Side-chain requirements for binding an Amycolatopsis tail assembly chaperone

A binder at this site had to cover nonpolar side chains on several helices while accommodating the acidic and basic groups around them. Burying hydrocarbon is generally favorable, but stripping water from a charge is costly unless a partner compensates. The target was a tail assembly chaperone from an unclassified Amycolatopsis, possibly a single domain of it, and the binder was a helical miniprotein of 87 residues. All structures and changes in binding were computed predictions, and none was measured.

Target sequence: MAVKTFKVAARRAGSSKKKADVPFKLTGDSTIYHINGETSGDALAVLSAEFAQAEDAKDNVKLTSAFLEMLQAMFTEDTYRALTAKIRTGKLAIDELTPVIEWAVEELSGRPTTSQSA

Starting binder sequence: SLSEEERRKEAKQILLFIAWMVLILYALFLEAVENGDKAKARYLKRLFEKMYDGYEERFEEVEEPDEREERRRRRLKSMLEEARRLA

Structure prediction before any mutation:
Amino acid sequence: MAVKTFKVAARRAGSSKKKADVPFKLTGDSTIYHINGETSGDALAVLSAEFAQAEDAKDNVKLTSAFLEMLQAMFTEDTYRALTAKIRTGKLAIDELTPVIEWAVEELSGRPTTSQSA
Amino acid sequence: SLSEEERRKEAKQILLFIAWMVLILYALFLEAVENGDKAKARYLKRLFEKMYDGYEERFEEVEEPDEREERRRRRLKSMLEEARRLA
């Protein structure tokens, strides 16, 4: 027997309901950015646990890496690259994304955002 | 000094990262509560509270927090109080 095969449960297409990516814009920027509609609450929970481990260790490098992984999960690939490039070049302050993160978390959890105060 | 400003900037940046994680964990906790998933809600509440404690510890180390940072702290504390009522 050259390759071992394990049986896994069959997954129905009905559990594959995929949310559309959610567009947003920043004032003064013509680019349309997107929240990743494929990201699940379970994926965010796993990434949050990794972040918590880095904070337990007080490891700022690991905290930053885990944070970037979270951003990479929450945004589409193109949006993640565009936003991080702007942050890297000083064209966007990272704190300016706080209202976007608050809104995006509520969109992914099914709770609408009613107010933006940063 | 440039070194002092760099340390202050880094501390505030890390504080922001932890604040975002508190927000994310709170939203995930609320989702678990709404779904009736008690085991998941308990786990997420513990993780949220632990993260909030880390946030407060780091906030106390930040020099001259601005009004935005102070408002965010009050909001996160309100979320902690709500989480304690829900579970």

Each replacement was made in the binder and compared with the current lead, the best design up to that point.

(1) On this prediction, p.Ile18Ser weakened binding relative to the starting design. Ile18, in the binder's first helix, had rested against target Phe51, which the small, polar serine only grazed. Reduced cover of the aromatic ring may have mattered in this background. The starting design remained the current lead.

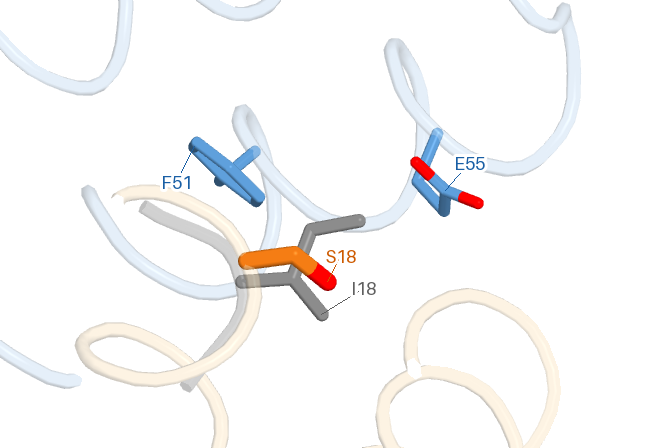
The p.Ile18Ser replacement beside target Phe51 and Glu55, with the old side chain in gray, the new in orange and target residues in blue. Each close-up shows one of several predicted models, with close polar atoms joined by dashes; the description keeps to bonds found in a majority of the models.

(2) Introducing p.Ala27Leu/p.Met51Val gave tighter predicted binding. In the first helix, Leu27 kept alanine's contact with target Val105 and extended to Glu106. In the second, Val51 retained target Ala52 but lost methionine's contact with Phe51. Some contacts elsewhere also lapsed, including the salt bridge from binder Glu34 to target Arg111. Improved nonpolar fit was plausible, although neither replacement could be credited alone. Both were carried forward.

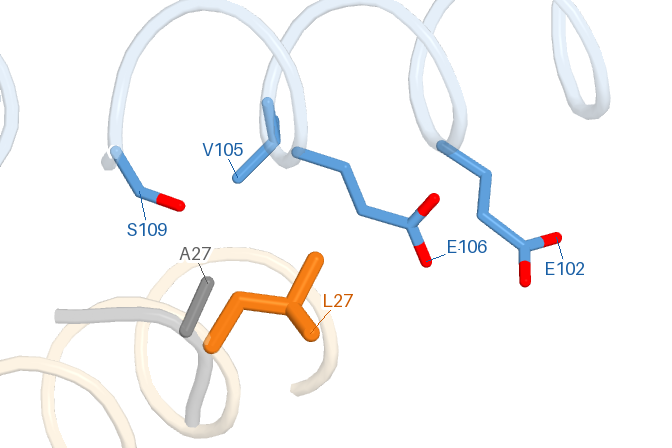
The p.Ala27Leu replacement with target Glu102, Val105, Glu106 and Ser109.

(3) The p.Glu31Ala mutant was expected to bind more avidly than the current lead. Glu31, in the first helix, had lain against target Ser109 without forming a salt bridge. Alanine instead met target Arg111, and binder Leu28 gained contact with target Val105. Removing an unpaired carboxylate may have let this part of the helix settle more comfortably. Ala31 was retained.

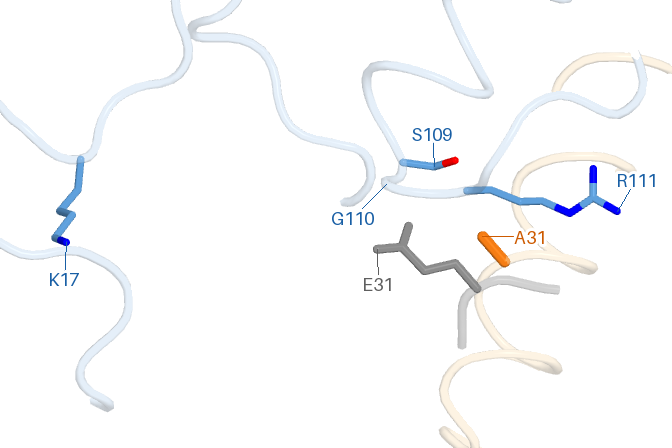
The p.Glu31Ala replacement with target Ser109, Gly110 and Arg111.

(4) Once p.Leu28Asn/p.Arg58Tyr was introduced, the design became a far weaker binder in the model. Leu28, in the first helix, had nestled among target Gly41, Leu44, Ala45 and Val105, a largely nonpolar patch that asparagine scarcely reached. In the second helix, tyrosine forfeited arginine's salt bridge to target Glu55 and hydrogen bond to Asn60. Either loss could have contributed, and the pair was discarded.

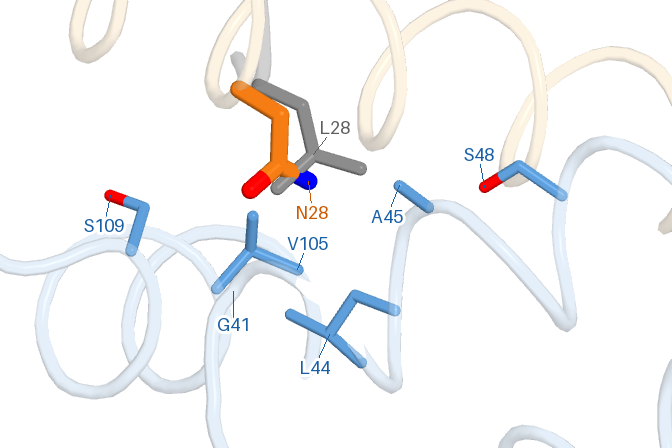
The p.Leu28Asn replacement with target Gly41, Leu44, Ala45 and Val105.

(5) Here p.Gln13Leu kept predicted binding about steady. Gln13, in the first helix, had no persistent partner on the target, whereas leucine reached target Ile94. This added hydrophobic contact was perhaps too peripheral to matter, and it was not adopted.

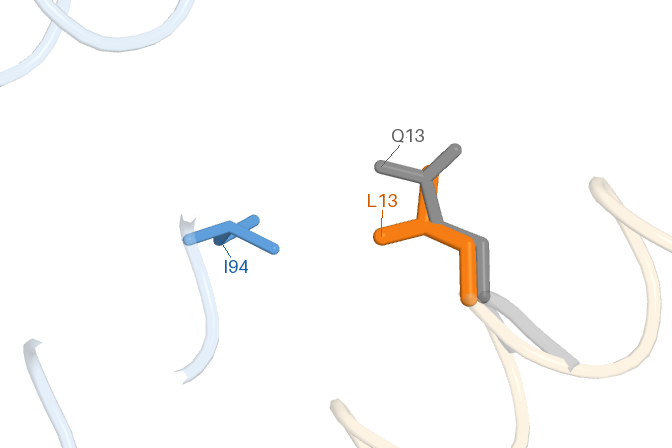
The p.Gln13Leu replacement beside target Ile94.

(6) By the calculation, p.Met21Ser made binding weaker. From the middle of the first helix, the flexible methionine had spanned target Ser48, Phe51, Phe67 and Met70. Serine touched only Phe51, probably leaving a poorly filled space among hydrophobic side chains. Met21 was kept.

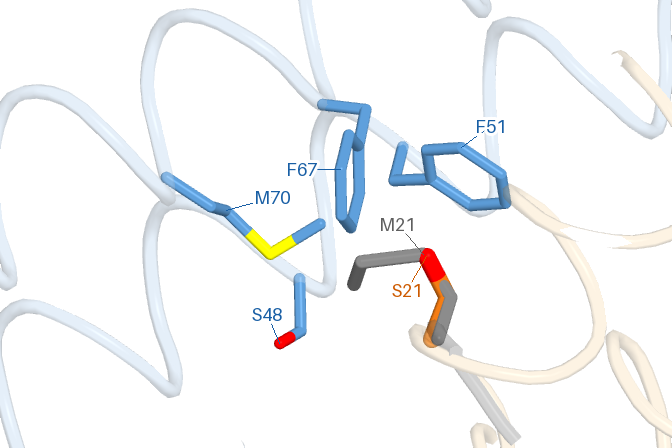
The p.Met21Ser replacement with target Ser48, Phe51, Phe67 and Met70.

(7) With p.Leu23Ala/p.Ala31Asn introduced into the first helix, modelled binding held roughly level. Ala23 still contacted target Glu102, as leucine had. Asn31 exchanged alanine's contact with target Arg111 for one with Ser109, hydrogen bonding to its backbone. Both positions seemed accommodating, although opposing effects could have cancelled. Neither replacement was retained.

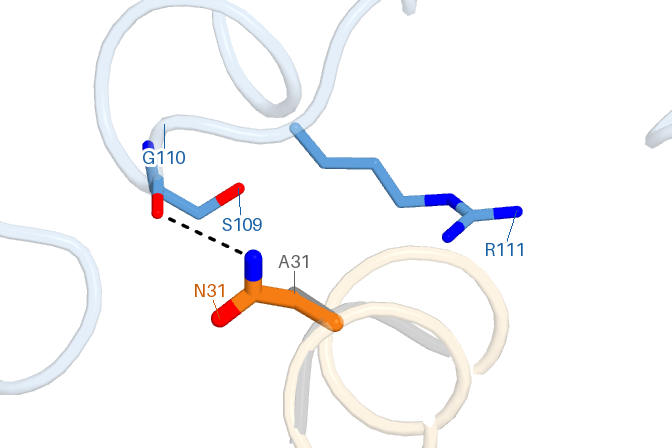
The p.Ala31Asn replacement with target Ser109, Gly110 and Arg111.

(8) The p.Leu28Lys mutant was predicted to bind far less avidly than the current lead. Lysine lost leucine's contacts with target Leu44 and Val105 and merely brushed Gly41, Ala45 and Ser109. Binder Met21 and Ile24 also lost contact with target Phe67 and Met70, respectively. Together with trial 4, this suggested that the patch suited a hydrophobic side chain much better than a polar or charged one. Leu28 stayed.

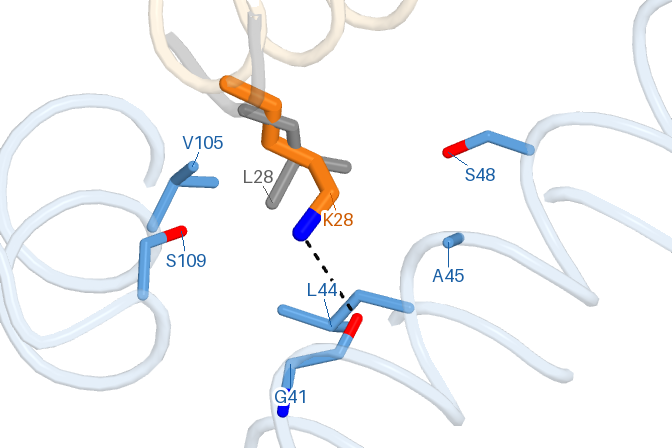
The p.Leu28Lys replacement with target Gly41, Leu44, Ala45, Val105 and Ser109.

(9) After p.Phe17Leu, the design was computed to be neither a tighter nor a weaker binder. Leucine preserved this first-helix position's contacts with target Thr64 and Phe67 but no longer reached Ile94. A smaller hydrophobic group apparently sufficed, and the current lead was unchanged.

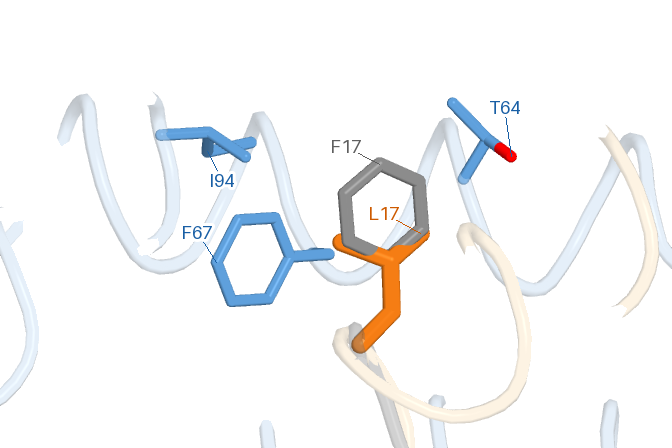
The p.Phe17Leu replacement with target Thr64, Phe67 and Ile94.

(10) Here p.Glu34Ala left predicted binding essentially unchanged. In the current lead, Glu34, near the end of the first helix, formed a salt bridge with Arg111 on a target loop, whereas alanine made no lasting contact. Competition from water may have made this ion pair worth little. Glu34 was kept.

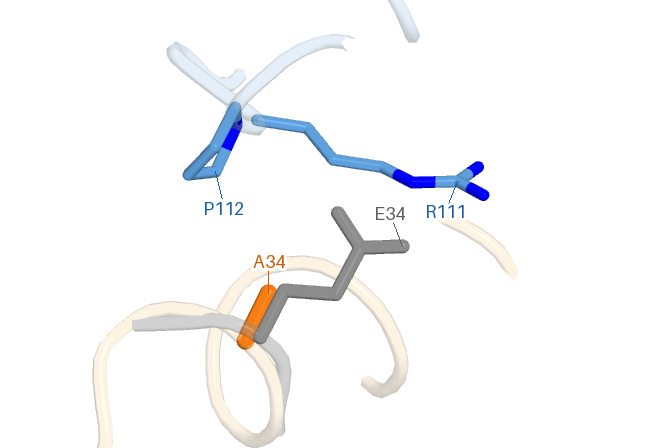
The p.Glu34Ala replacement with target Arg111 and Pro112.

(11) On this prediction, p.Phe17Met made no appreciable difference to binding. Like leucine, methionine maintained contact with target Thr64 and Phe67 while giving up Ile94. The position thus appeared not to require an aromatic ring, but Phe17 remained in the current lead.

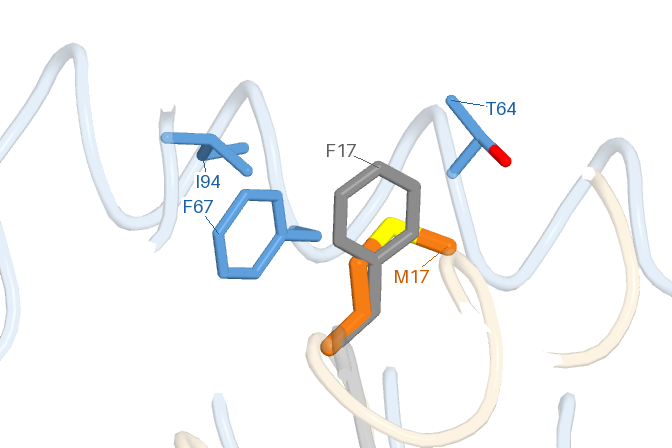
The p.Phe17Met replacement with target Thr64, Phe67 and Ile94.

(12) Introducing p.Ile18Ser again, now into the current lead, gave steady predicted binding. Serine once more made only glancing contact with target Phe51, while binder Lys50 moved against target Ala52 and Asp56. That adjustment may have compensated, but the contacts did not establish why the penalty of trial 1 disappeared. The replacement was not adopted.

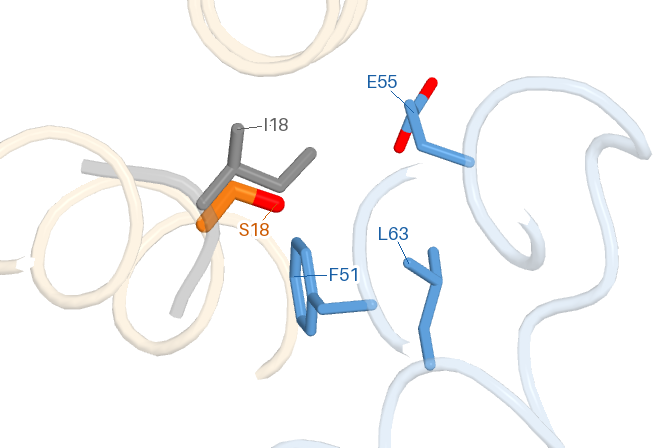
The p.Ile18Ser replacement with target Phe51, Glu55 and Leu63.

(13) The p.Arg68Ala mutant was expected to bind about as well as the current lead. Arg68, in the third helix, had formed a salt bridge with target Asp95, and alanine offered no contact in its place. Binder Arg72 also paired with Asp95, which may have made Arg68 redundant. The current lead stood.

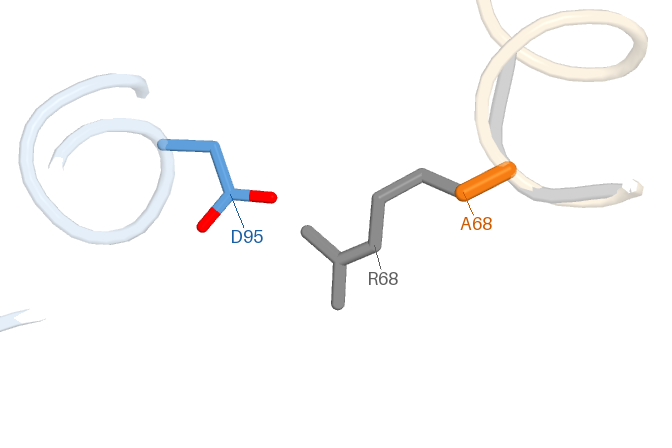
The p.Arg68Ala replacement beside target Asp95.

(14) Once p.Ile18Lys was introduced, the modelled binder was neither tighter nor weaker. Lysine kept isoleucine's contact with target Phe51 and added a salt bridge to Glu55, as suits a hydrocarbon chain ending in a charge. Tolerance of both serine and lysine implied that position 18 was undemanding in this background. Ile18 was kept.

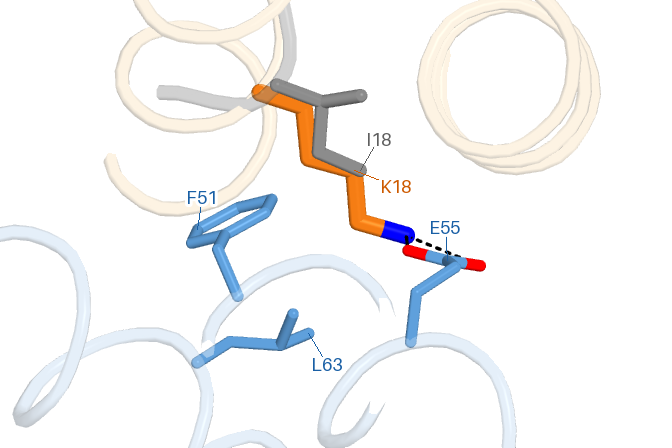
The p.Ile18Lys replacement with target Phe51, Glu55 and Leu63.

(15) Here p.Lys50Arg held computed binding about level. In the current lead, Lys50 of the second helix only skimmed target Ala52 and Asp56, whereas arginine formed a salt bridge with Asp56. As with the ion pair added in trial 14, no benefit was evident, and the replacement was set aside.

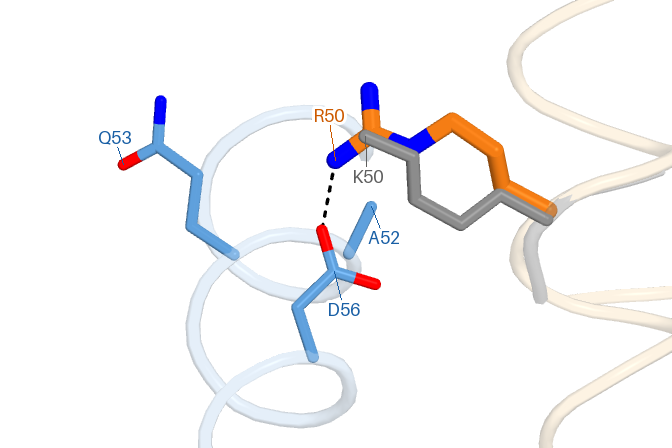
The p.Lys50Arg replacement with target Ala52, Gln53 and Asp56.

(16) According to the model, p.Val51Thr weakened binding. Val51 had sat against target Phe51 and Ala52, while threonine retained only a faint contact with Ala52. Because the two side chains are similar in shape, the likely cause was the exchange of a methyl for a hydroxyl beside a nonpolar surface. Val51 was retained.

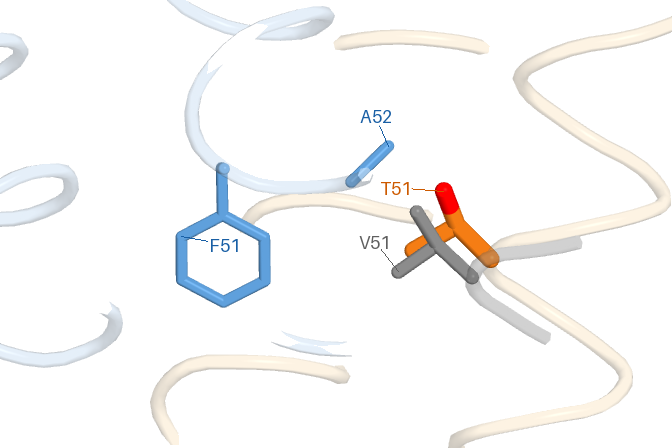
The p.Val51Thr replacement with target Phe51 and Ala52.

(17) Introducing p.Leu44Val/p.Arg58Ala into the second helix gave looser predicted binding. Valine lost binder Leu44's marginal contact with target Ala45. Alanine removed Arg58's salt bridge to target Glu55 and hydrogen bond to Asn60, along with its potentially repulsive approach to target Lys58. The arginine seemed the likelier source of the decline, but it was never replaced alone. The pair was discarded.

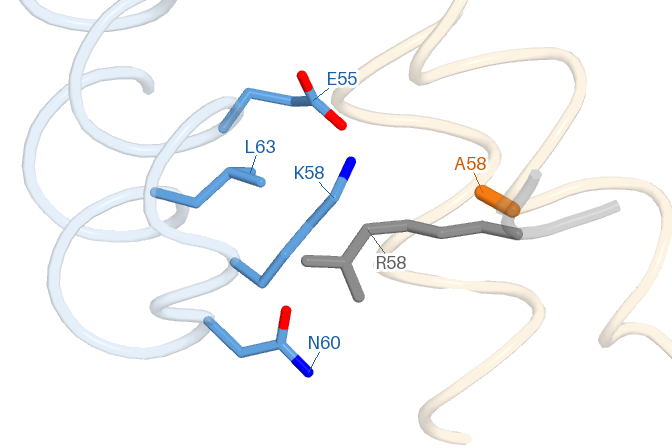
The p.Arg58Ala replacement with target Glu55, Lys58 and Asn60.

(18) The p.Trp20Ile mutant was predicted to bind more avidly than the current lead. Trp20, in the first helix, had contacted target Phe67, Ile94, Leu97, Thr98 and Ile101 and hydrogen bonded to Thr98. Isoleucine kept only Phe67 and Ile101, so the contacts alone did not explain the gain. The bulky indole may have hindered close seating of the helix. Ile20 was carried forward.

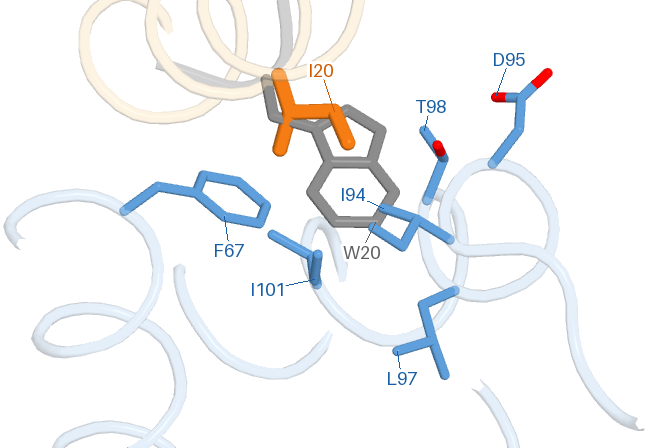
The p.Trp20Ile replacement with target Phe67, Ile94, Leu97, Thr98 and Ile101.

The best design overall combined p.Trp20Ile/p.Ala27Leu/p.Glu31Ala/p.Met51Val. Its interface was modelled with confidence, and its predicted binding far exceeded that of the starting design.

Final binder sequence: SLSEEERRKEAKQILLFIAIMVLILYLLFLAAVENGDKAKARYLKRLFEKVYDGYEERFEEVEEPDEREERRRRRLKSMLEEARRLA

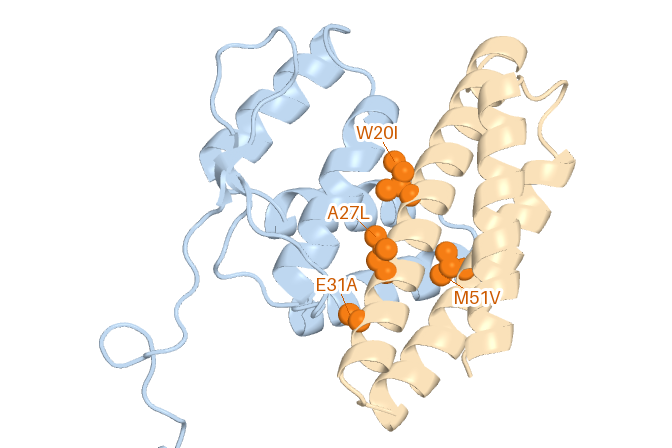
The final complex, with the target in pale blue, the binder in pale orange and side chains differing from the start as orange spheres.

The predictions favored an interface carried by well-fitted nonpolar side chains: binder Leu28 against target Leu44, Ala45 and Val105, binder Met21 among target Phe51, Phe67 and Met70, and binder Val51 beside target Phe51 and Ala52. The polar replacements tried at these positions were best avoided, especially at 28. Isoleucine was preferred to tryptophan at binder position 20, and alanine to glutamate at 31, while position 17 accepted each hydrophobic residue tried. Leu27 near target Val105 and Arg58 near target Glu55 and Asn60 seemed worth keeping, though only on the evidence of paired replacements. Individual salt bridges from binder positions 18, 34, 50 and 68 made little predicted difference, so the modelled site rewarded hydrophobic fit more than additional charge pairing.